Biochemist: The target is a cytochrome c from a Saprospiraceae bacterium, possibly just one domain of the protein.

Its sequence is: MTRWLIVLLSAVFVLYSGCTTYSQGKRIYESKCANCHGIKGEGLAALYPALDKSIIITHHKSRIPCIIELGKSSRDSLGNLTSEMPPVKGLTVAEITNLINYLLTLNPNGQETVTIDSVKVWSEACN

The starting design, a helical minibinder of 81 residues, is: SREEKRRFAEREIRRLKRILEESKNKEVRAKVSLHLKMLDYILELVDKGDDEQVERAYNAQVMHHRERLNRFIDRKWGAEQ

Computed backbone of the complex, before any changes:
């Protein structure tokens, strides 16, 4: 009785262990971003901002490809340089799309995923 | 080790403070000042942070920030020559 229940439960578990669409995005994030922004997007105090509460990720998704490709510098109201994010070079539009969709999972406010077509348009506008 | 990362940060702070004292270029001074704050934070993490935080901050310096800063300074110094 219990042995075949264990087999059935094991089979169900295996069926749910499939690969997700976010696996490439997660690998890119962990190799290129997590040193600064943390494995969960928690940031590192005043040094690197958290991504799990980022207004850019929730309200300004179209800016994300440019920030990744070109980097970002921030200044205070007096013009002093307060932070700098280096560019991440060498990512394709598909890789950037997967990375952005992974970033959305770090900030789960019911955000819709982005499409490769949208990311392509946004990346082309970075000039 | 933590001690090696402390020595790295202390050497870089001394190097960058010298550059800050010698350079009159506003962009160089701004970037060097930012990087000095990053290195000061690494020293704080070595003293009271966990090992993962220390490793993250050190790797970011070695892999991303230091090389970019050095190339930037070299370009500005070359322009001054």
């Amino acid at each position: 009785m219990t042995r075949w229940l264990i087999v059935l439960l094991s089979a169900v578990f295996v069926l749910y262990s499939g690969c997700t669409t976010y696996s490439q995005g997660k690998r890119i994030y962990e190799s290129k971003c997590a040193n600064c922004h943390g494995i969960k997007g928690e940031g590192l105090a005043a040094l690197y901002p958290a991504l799990d509460k980022s207004i850019i990720i929730t309200h300004h998704k179209s800016r994300i490809p440019c920030i990744i490709e070109l980097g970002k510098s921030s200044r205070d109201s007096l013009g002093n340089l307060t932070s700098e994010m280096p560019p991440v070079k060498g990512l394709t539009v598909a890789e950037i799309t997967n990375l952005i969709n992974y970033l959305l999972t770090l900030n789960p406010n019911g955000q819709e995923t982005v499409t490769i077509d949208s990311v392509k348009v946004w990346s082309e506008a970075c000039n | 080790s933590r001690e090696e990362k402390r020595r790295f940060a202390e050497r870089e702070i001394r190097r960058l403070k010298r550059i800050l004292e010698e350079s009159k270029n506003k962009e160089v001074r701004a970037k060097v000042s930012l990087h000095l704050k990053m290195l000061d934070y690494i020293l704080e993490l070595v003293d009271k942070g966990d090992d993962e935080q220390v490793e993250r901050a050190y790797n970011a310096q070695v892999m991303h920030h230091r090389e970019r800063l050095n190339r930037f300074i070299d370009r500005k110094w070359g322009a001054e020559q």

Where on the target does it sit?

Structural biologist: Across two stretches. One runs from helical Asn35, Cys36 and His37 into a loop carrying Glu42, Leu44, Leu47 and Tyr48. The other spans Leu81 to Pro87 and includes a short strand with Glu84. All the structures and outcomes I describe are computed predictions, not measurements.

The binder uses its second and third helices. From the second, Lys31 forms a salt bridge with target Glu84, Leu34 lies against the strand, and Met38 and Tyr41 cover target Leu47. From the third, Arg56 pairs with target Glu42 and hydrogen-bonds to the target backbone, while His65 and Arg68 meet target Pro86.

Biochemist: What happens with Y41E in the second helix and Q61Y in the third?

Structural biologist: The pair is predicted to strengthen binding, and this mutant becomes the best design so far. Glu41 keeps the tyrosine's contact with target Leu47 and adds Ala46. Tyr61 grazes target Tyr48, where the glutamine had no lasting contact. Elsewhere, binder Leu34, Met38 and Leu45 pick up target Thr82, Tyr48 and Leu44 respectively, although Arg56 and His65 each lose a hydrogen bond. Broader nonpolar contact may explain the gain, but neither replacement can be credited alone.

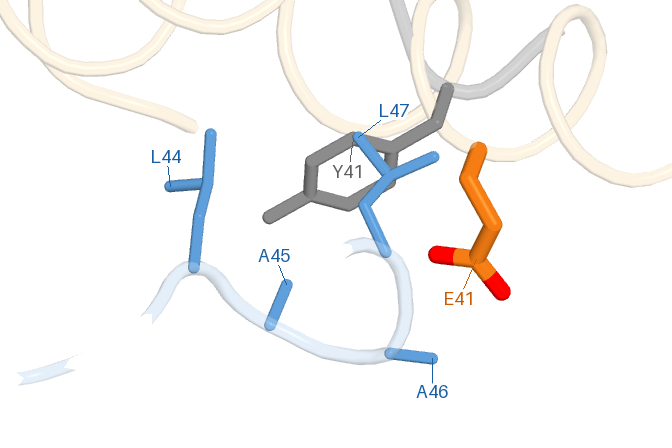
Y41E beside target Leu44, Ala45, Ala46 and Leu47, with the old side chain in gray, the new one in orange and the target's residues in blue. Each close-up shows one of several predicted models, with close polar atoms joined by dashes; the text counts only contacts that most of the models share.

Biochemist: On that background, what about I42E with A57L?

Structural biologist: Predicted affinity decreases, so both are dropped. Ile42 brushes target Leu47, whereas Glu42 in the binder finds no steady partner. Leu57 presses on target Leu44 and Tyr48, more contact than alanine makes, but binder Glu41, Arg56 and His65 each lose a contact. The leucine may hold the helix away from the target, or the glutamate may suit its nonpolar surroundings poorly.

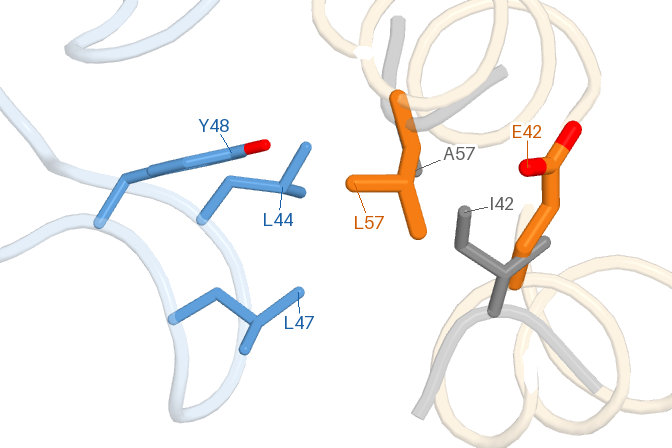
A57L and I42E with target Leu44, Leu47 and Tyr48.

Biochemist: Further along the third helix, what do H65Q and R68Q do?

Structural biologist: They are predicted to be harmless, but bring no gain and are not kept. His65 rests on target Tyr48 and Pro86, and Arg68 on Pro86; the glutamines only skim this area. Binder His64 gains a hydrogen bond to target Asn35, which may compensate. This edge of the interface seems to tolerate neutral polar side chains.

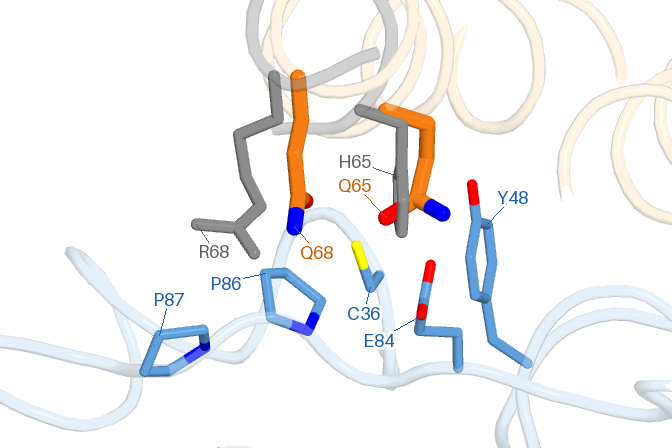
H65Q and R68Q with target Cys36, Tyr48, Glu84, Pro86 and Pro87.

Biochemist: And A57G on its own?

Structural biologist: That is a predicted gain, and it is carried forward. The alanine makes only glancing contact with target Leu44 and Leu47. With the methyl group gone, the binder backbone at Gly57 and Tyr61 hydrogen-bonds to target Tyr48. Binder Arg56 also regains its bond to the backbone of target Cys36, and Ile42 settles against target Leu47, though Met38 loses Tyr48. Glycine usually costs helix stability, but here it probably lets the surfaces come closer.

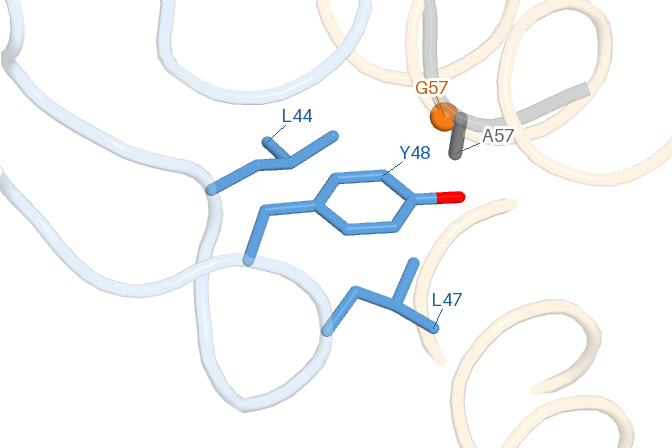
A57G with target Leu44, Leu47 and Tyr48.

Biochemist: Next door, how does R56M fare?

Structural biologist: It is predicted to be harmful and is discarded. Arg56 forms a salt bridge with target Glu42 and hydrogen-bonds to the backbone at Cys36 and Gly43. Methionine occupies the same region, touching target Cys36, His37, Gly38 and Leu44, but has neither a charge nor a side-chain hydrogen-bond donor. Filling the space is apparently not enough.

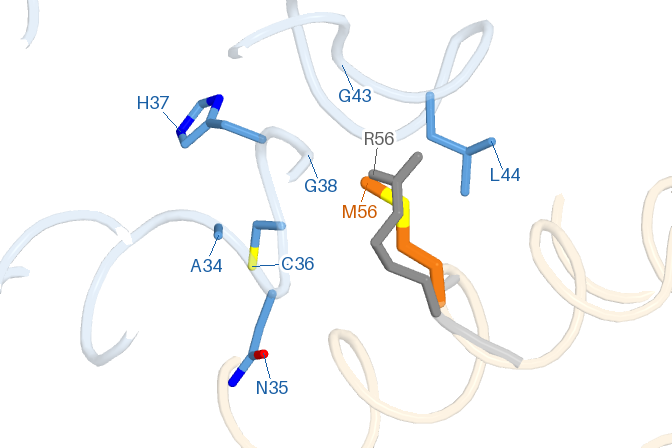
R56M with target Asn35, Cys36, His37, Gly38, Gly43 and Leu44.

Biochemist: What about the charge reversal E21K, in the first helix?

Structural biologist: The predicted effect is neutral, so Glu21 stays. Neither side chain makes steady contact with the target, which probably explains why the charge matters so little.

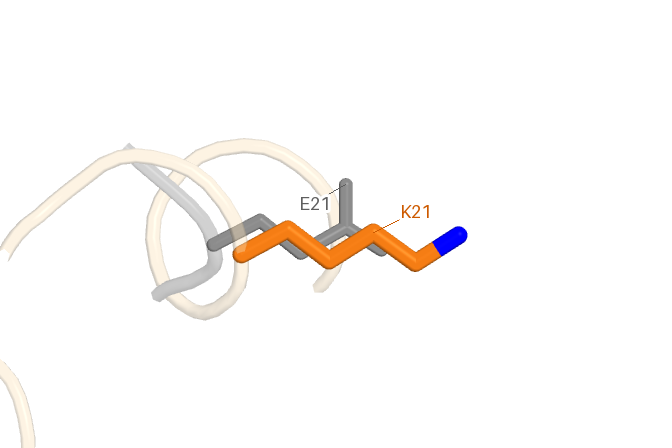
E21K, with no target residue close enough to be drawn.

Biochemist: Suppose we combine H65R and R68F.

Structural biologist: That gives a large predicted loss, and neither is kept. His65 touches target Pro86, but Arg65 finds no stable partner. In the best design so far, Arg68 makes a salt bridge with target Glu84; phenylalanine lies against Glu84, Met85 and Pro86 without pairing with the charge. Binder Ile42 and Arg56 lose contacts too, while Glu67 reaches target Pro86. Since two glutamines are tolerated here, I suspect these bulkier groups disturb how the binder sits, beyond just removing a salt bridge.

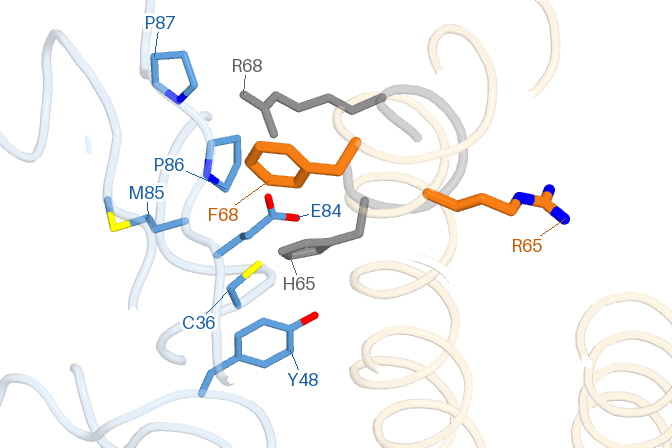
H65R and R68F with target Tyr48, Glu84, Met85, Pro86 and Pro87.

Biochemist: What does G57Y do?

Structural biologist: Predicted affinity decreases sharply, and the glycine stays. Gly57 lies close enough to target Tyr48 for a backbone hydrogen bond, whereas the mutant cannot be placed reliably on the target at all. An aromatic ring probably has no room there. That fits glycine outdoing alanine, and the loss seen in the mutant containing Leu57.

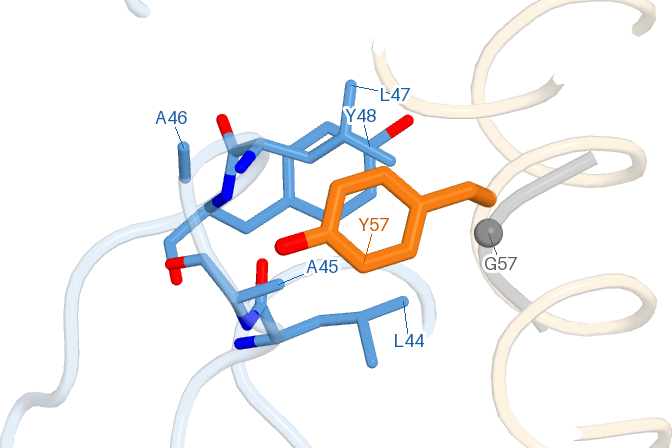
G57Y, laid onto the earlier design's pose, with target Leu44, Ala45, Ala46, Leu47 and Tyr48.

Biochemist: One helical turn along, what about Y61V?

Structural biologist: Predicted affinity is about unchanged, so Tyr61 remains. Valine nestles against target Leu47 and Tyr48, while the backbone hydrogen bonds from binder positions 57 and 61 to that tyrosine disappear. Binder Ile42 and Ala60 each lose a contact as well. The new nonpolar contact may offset these losses; neither the ring nor those bonds appear indispensable.

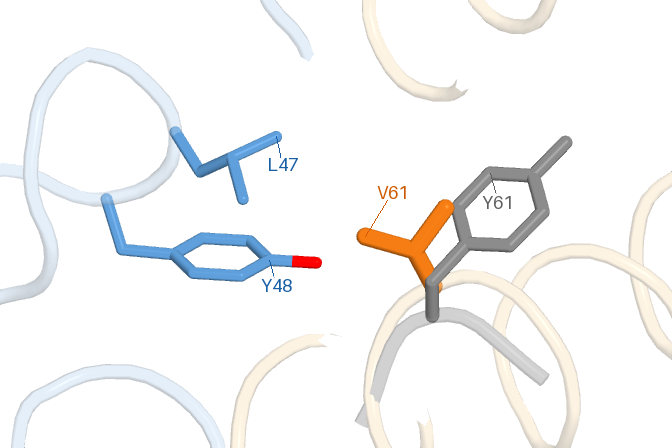
Y61V with target Leu47 and Tyr48.

Biochemist: Back in the second helix, how does E41R compare?

Structural biologist: It is predicted to weaken binding, so Glu41 is retained. Both side chains touch target Ala46 and Leu47, and the contacts do not explain the difference.

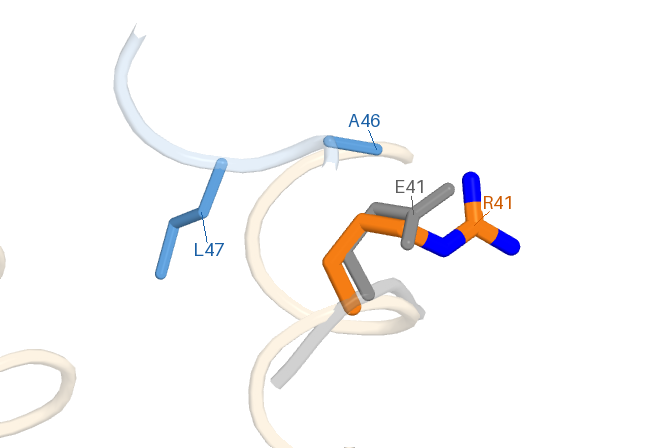
E41R with target Ala46 and Leu47.

Biochemist: And L45Y, in the same helix?

Structural biologist: The predicted effect is strongly negative, and the mutant is set aside. Binder Leu45 makes a hydrophobic contact with target Leu44. With tyrosine, no trustworthy arrangement of the complex emerges, so I cannot describe new contacts. The longer, rigid side chain may simply not fit against the loop.

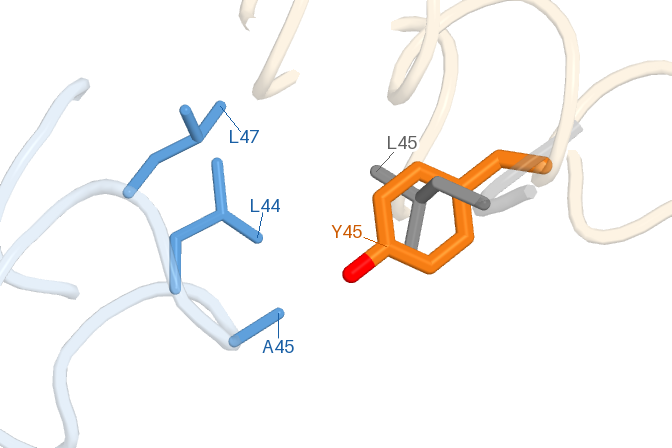
L45Y with target Leu44, Ala45 and Leu47.

Biochemist: What happens with L34F?

Structural biologist: It is a predicted loss, and the leucine stays. Both residues lie along target Leu81, Thr82, Ser83 and Glu84. A flat ring might match that surface less well, but the unchanged contacts leave the cause open.

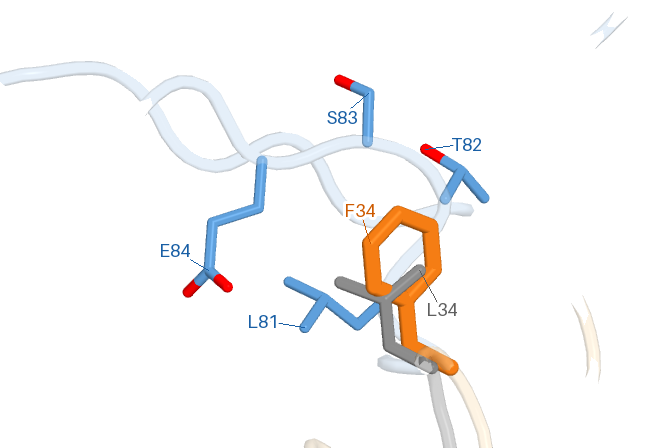
L34F with target Leu81, Thr82, Ser83 and Glu84.

Biochemist: How about A60S, in the third helix?

Structural biologist: It is predicted to be helpful and joins the best design so far. Serine keeps alanine's contacts with target Asn35, Cys36 and Tyr48, and adds a hydrogen bond to Tyr48. The backbone bonds from binder Gly57 and Tyr61 to that residue go, as does the contact between binder Ile42 and target Leu47. A small hydroxyl-bearing side chain may give the target tyrosine a better-placed partner without crowding it.

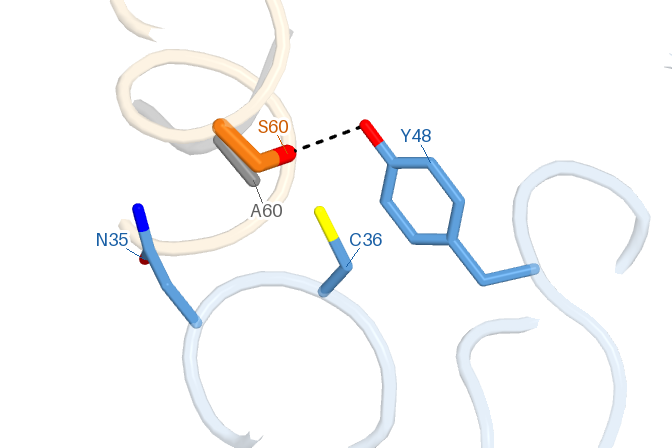
A60S with target Asn35, Cys36 and Tyr48.

Biochemist: With that serine in place, what do R56K and R68E do together?

Structural biologist: Predicted affinity decreases greatly, so both arginines stay. Lys56 keeps the salt bridge to target Glu42, but loses the backbone bonds to Cys36 and Gly43 and the contacts with Asn35 and Leu44. Its single amino group probably cannot span as many partners as arginine's broad guanidinium. Glu68 gives up the salt bridge to target Glu84, brings a like charge to that area, and only brushes Pro86 and Pro87. Either replacement, or both, could be responsible.

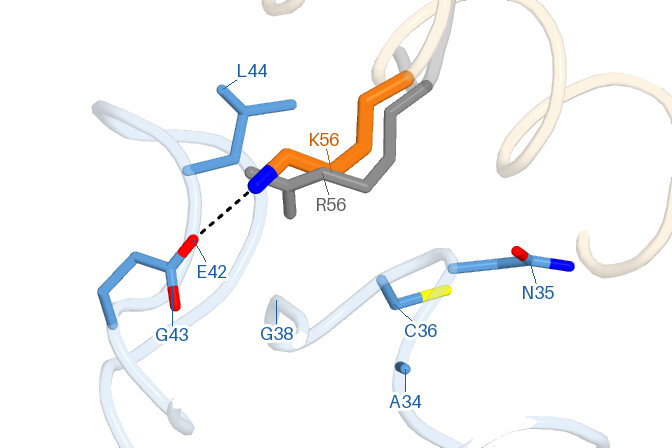
R56K with target Asn35, Cys36, Gly38, Glu42, Gly43 and Leu44.

Biochemist: What about M63S?

Structural biologist: It is predicted to make no real difference and is not adopted. Methionine and serine both just graze target Asn35, and binder His64 loses its contact with target Cys36 at no evident cost. Position 63 seems peripheral.

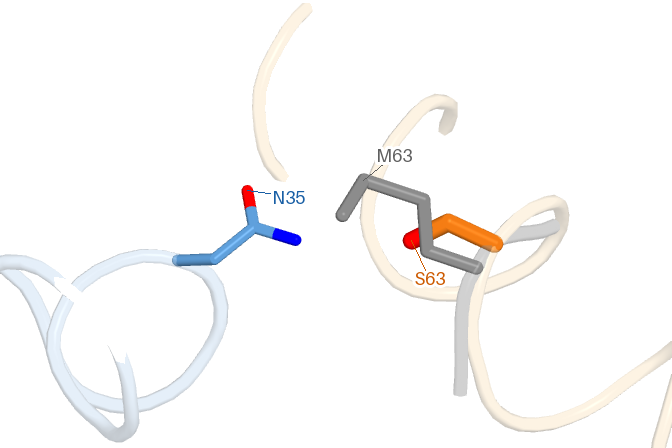
M63S with target Asn35.

Biochemist: And R56W?

Structural biologist: It is predicted to be very harmful, so Arg56 remains. Tryptophan touches much of the target between Cys36 and Leu44 and hydrogen-bonds to the backbone at Asn35 and Cys36. Yet the Glu42 salt bridge and the Gly43 bond are gone, and binder Ser60 loses target Asn35. Taken with the methionine and lysine mutants, this suggests the site wants charge and several hydrogen bonds from one side chain.

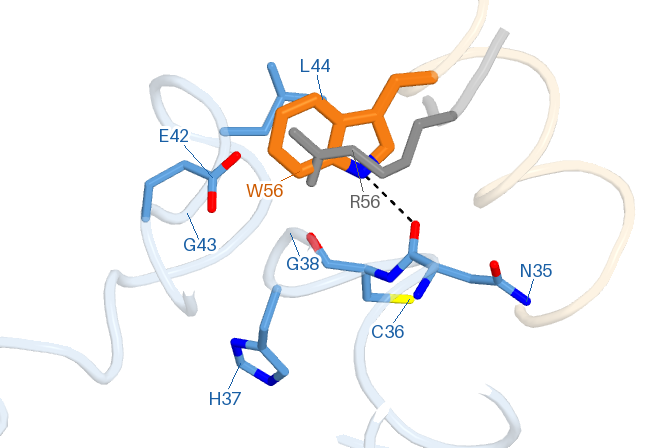
R56W with target Asn35, Cys36, His37, Gly38, Glu42, Gly43 and Leu44.

Biochemist: Which design comes out best overall?

Structural biologist: The one carrying Y41E, A57G, A60S and Q61Y. It is predicted to bind far more strongly than the starting design, and its interface is modelled with confidence.

Its sequence is: SREEKRRFAEREIRRLKRILEESKNKEVRAKVSLHLKMLDEILELVDKGDDEQVERGYNSYVMHHRERLNRFIDRKWGAEQ

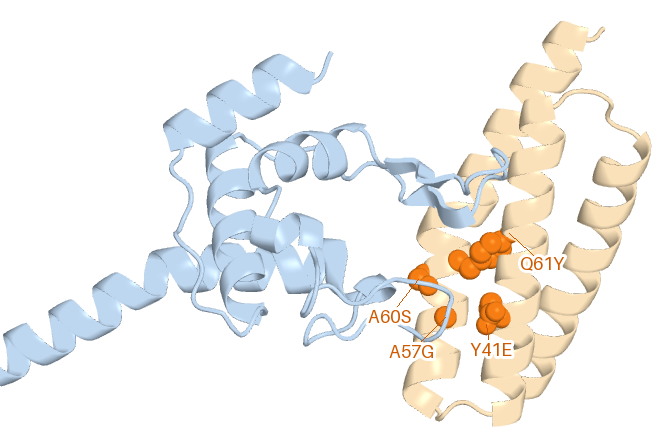
The whole final complex, with the target in pale blue, the binder in pale orange and the side chains that differ from the start as orange spheres.

Biochemist: So what does this target want from a binder?

Structural biologist: The predictions favor arginine at binder position 56, engaging both target Glu42 and the nearby backbone. Facing target Tyr48, they favor very small residues: glycine at 57 and serine at 60. Leucine is preferred to the aromatics tried at 34 and 45, against the target's strand and Leu44 respectively, and glutamate to arginine at 41. Lys31 and Arg68 pair with target Glu84, though position 31 is untested and a mutant with glutamines at 65 and 68 is tolerated. Positions 21, 61 and 63 appear more forgiving.

The things to avoid are bulk at 57, aromatic rings at 34 and 45, trading away Arg56, and the combination of Arg65 with Phe68. In these predictions, a larger side chain can touch more of the target and still make a weaker binder.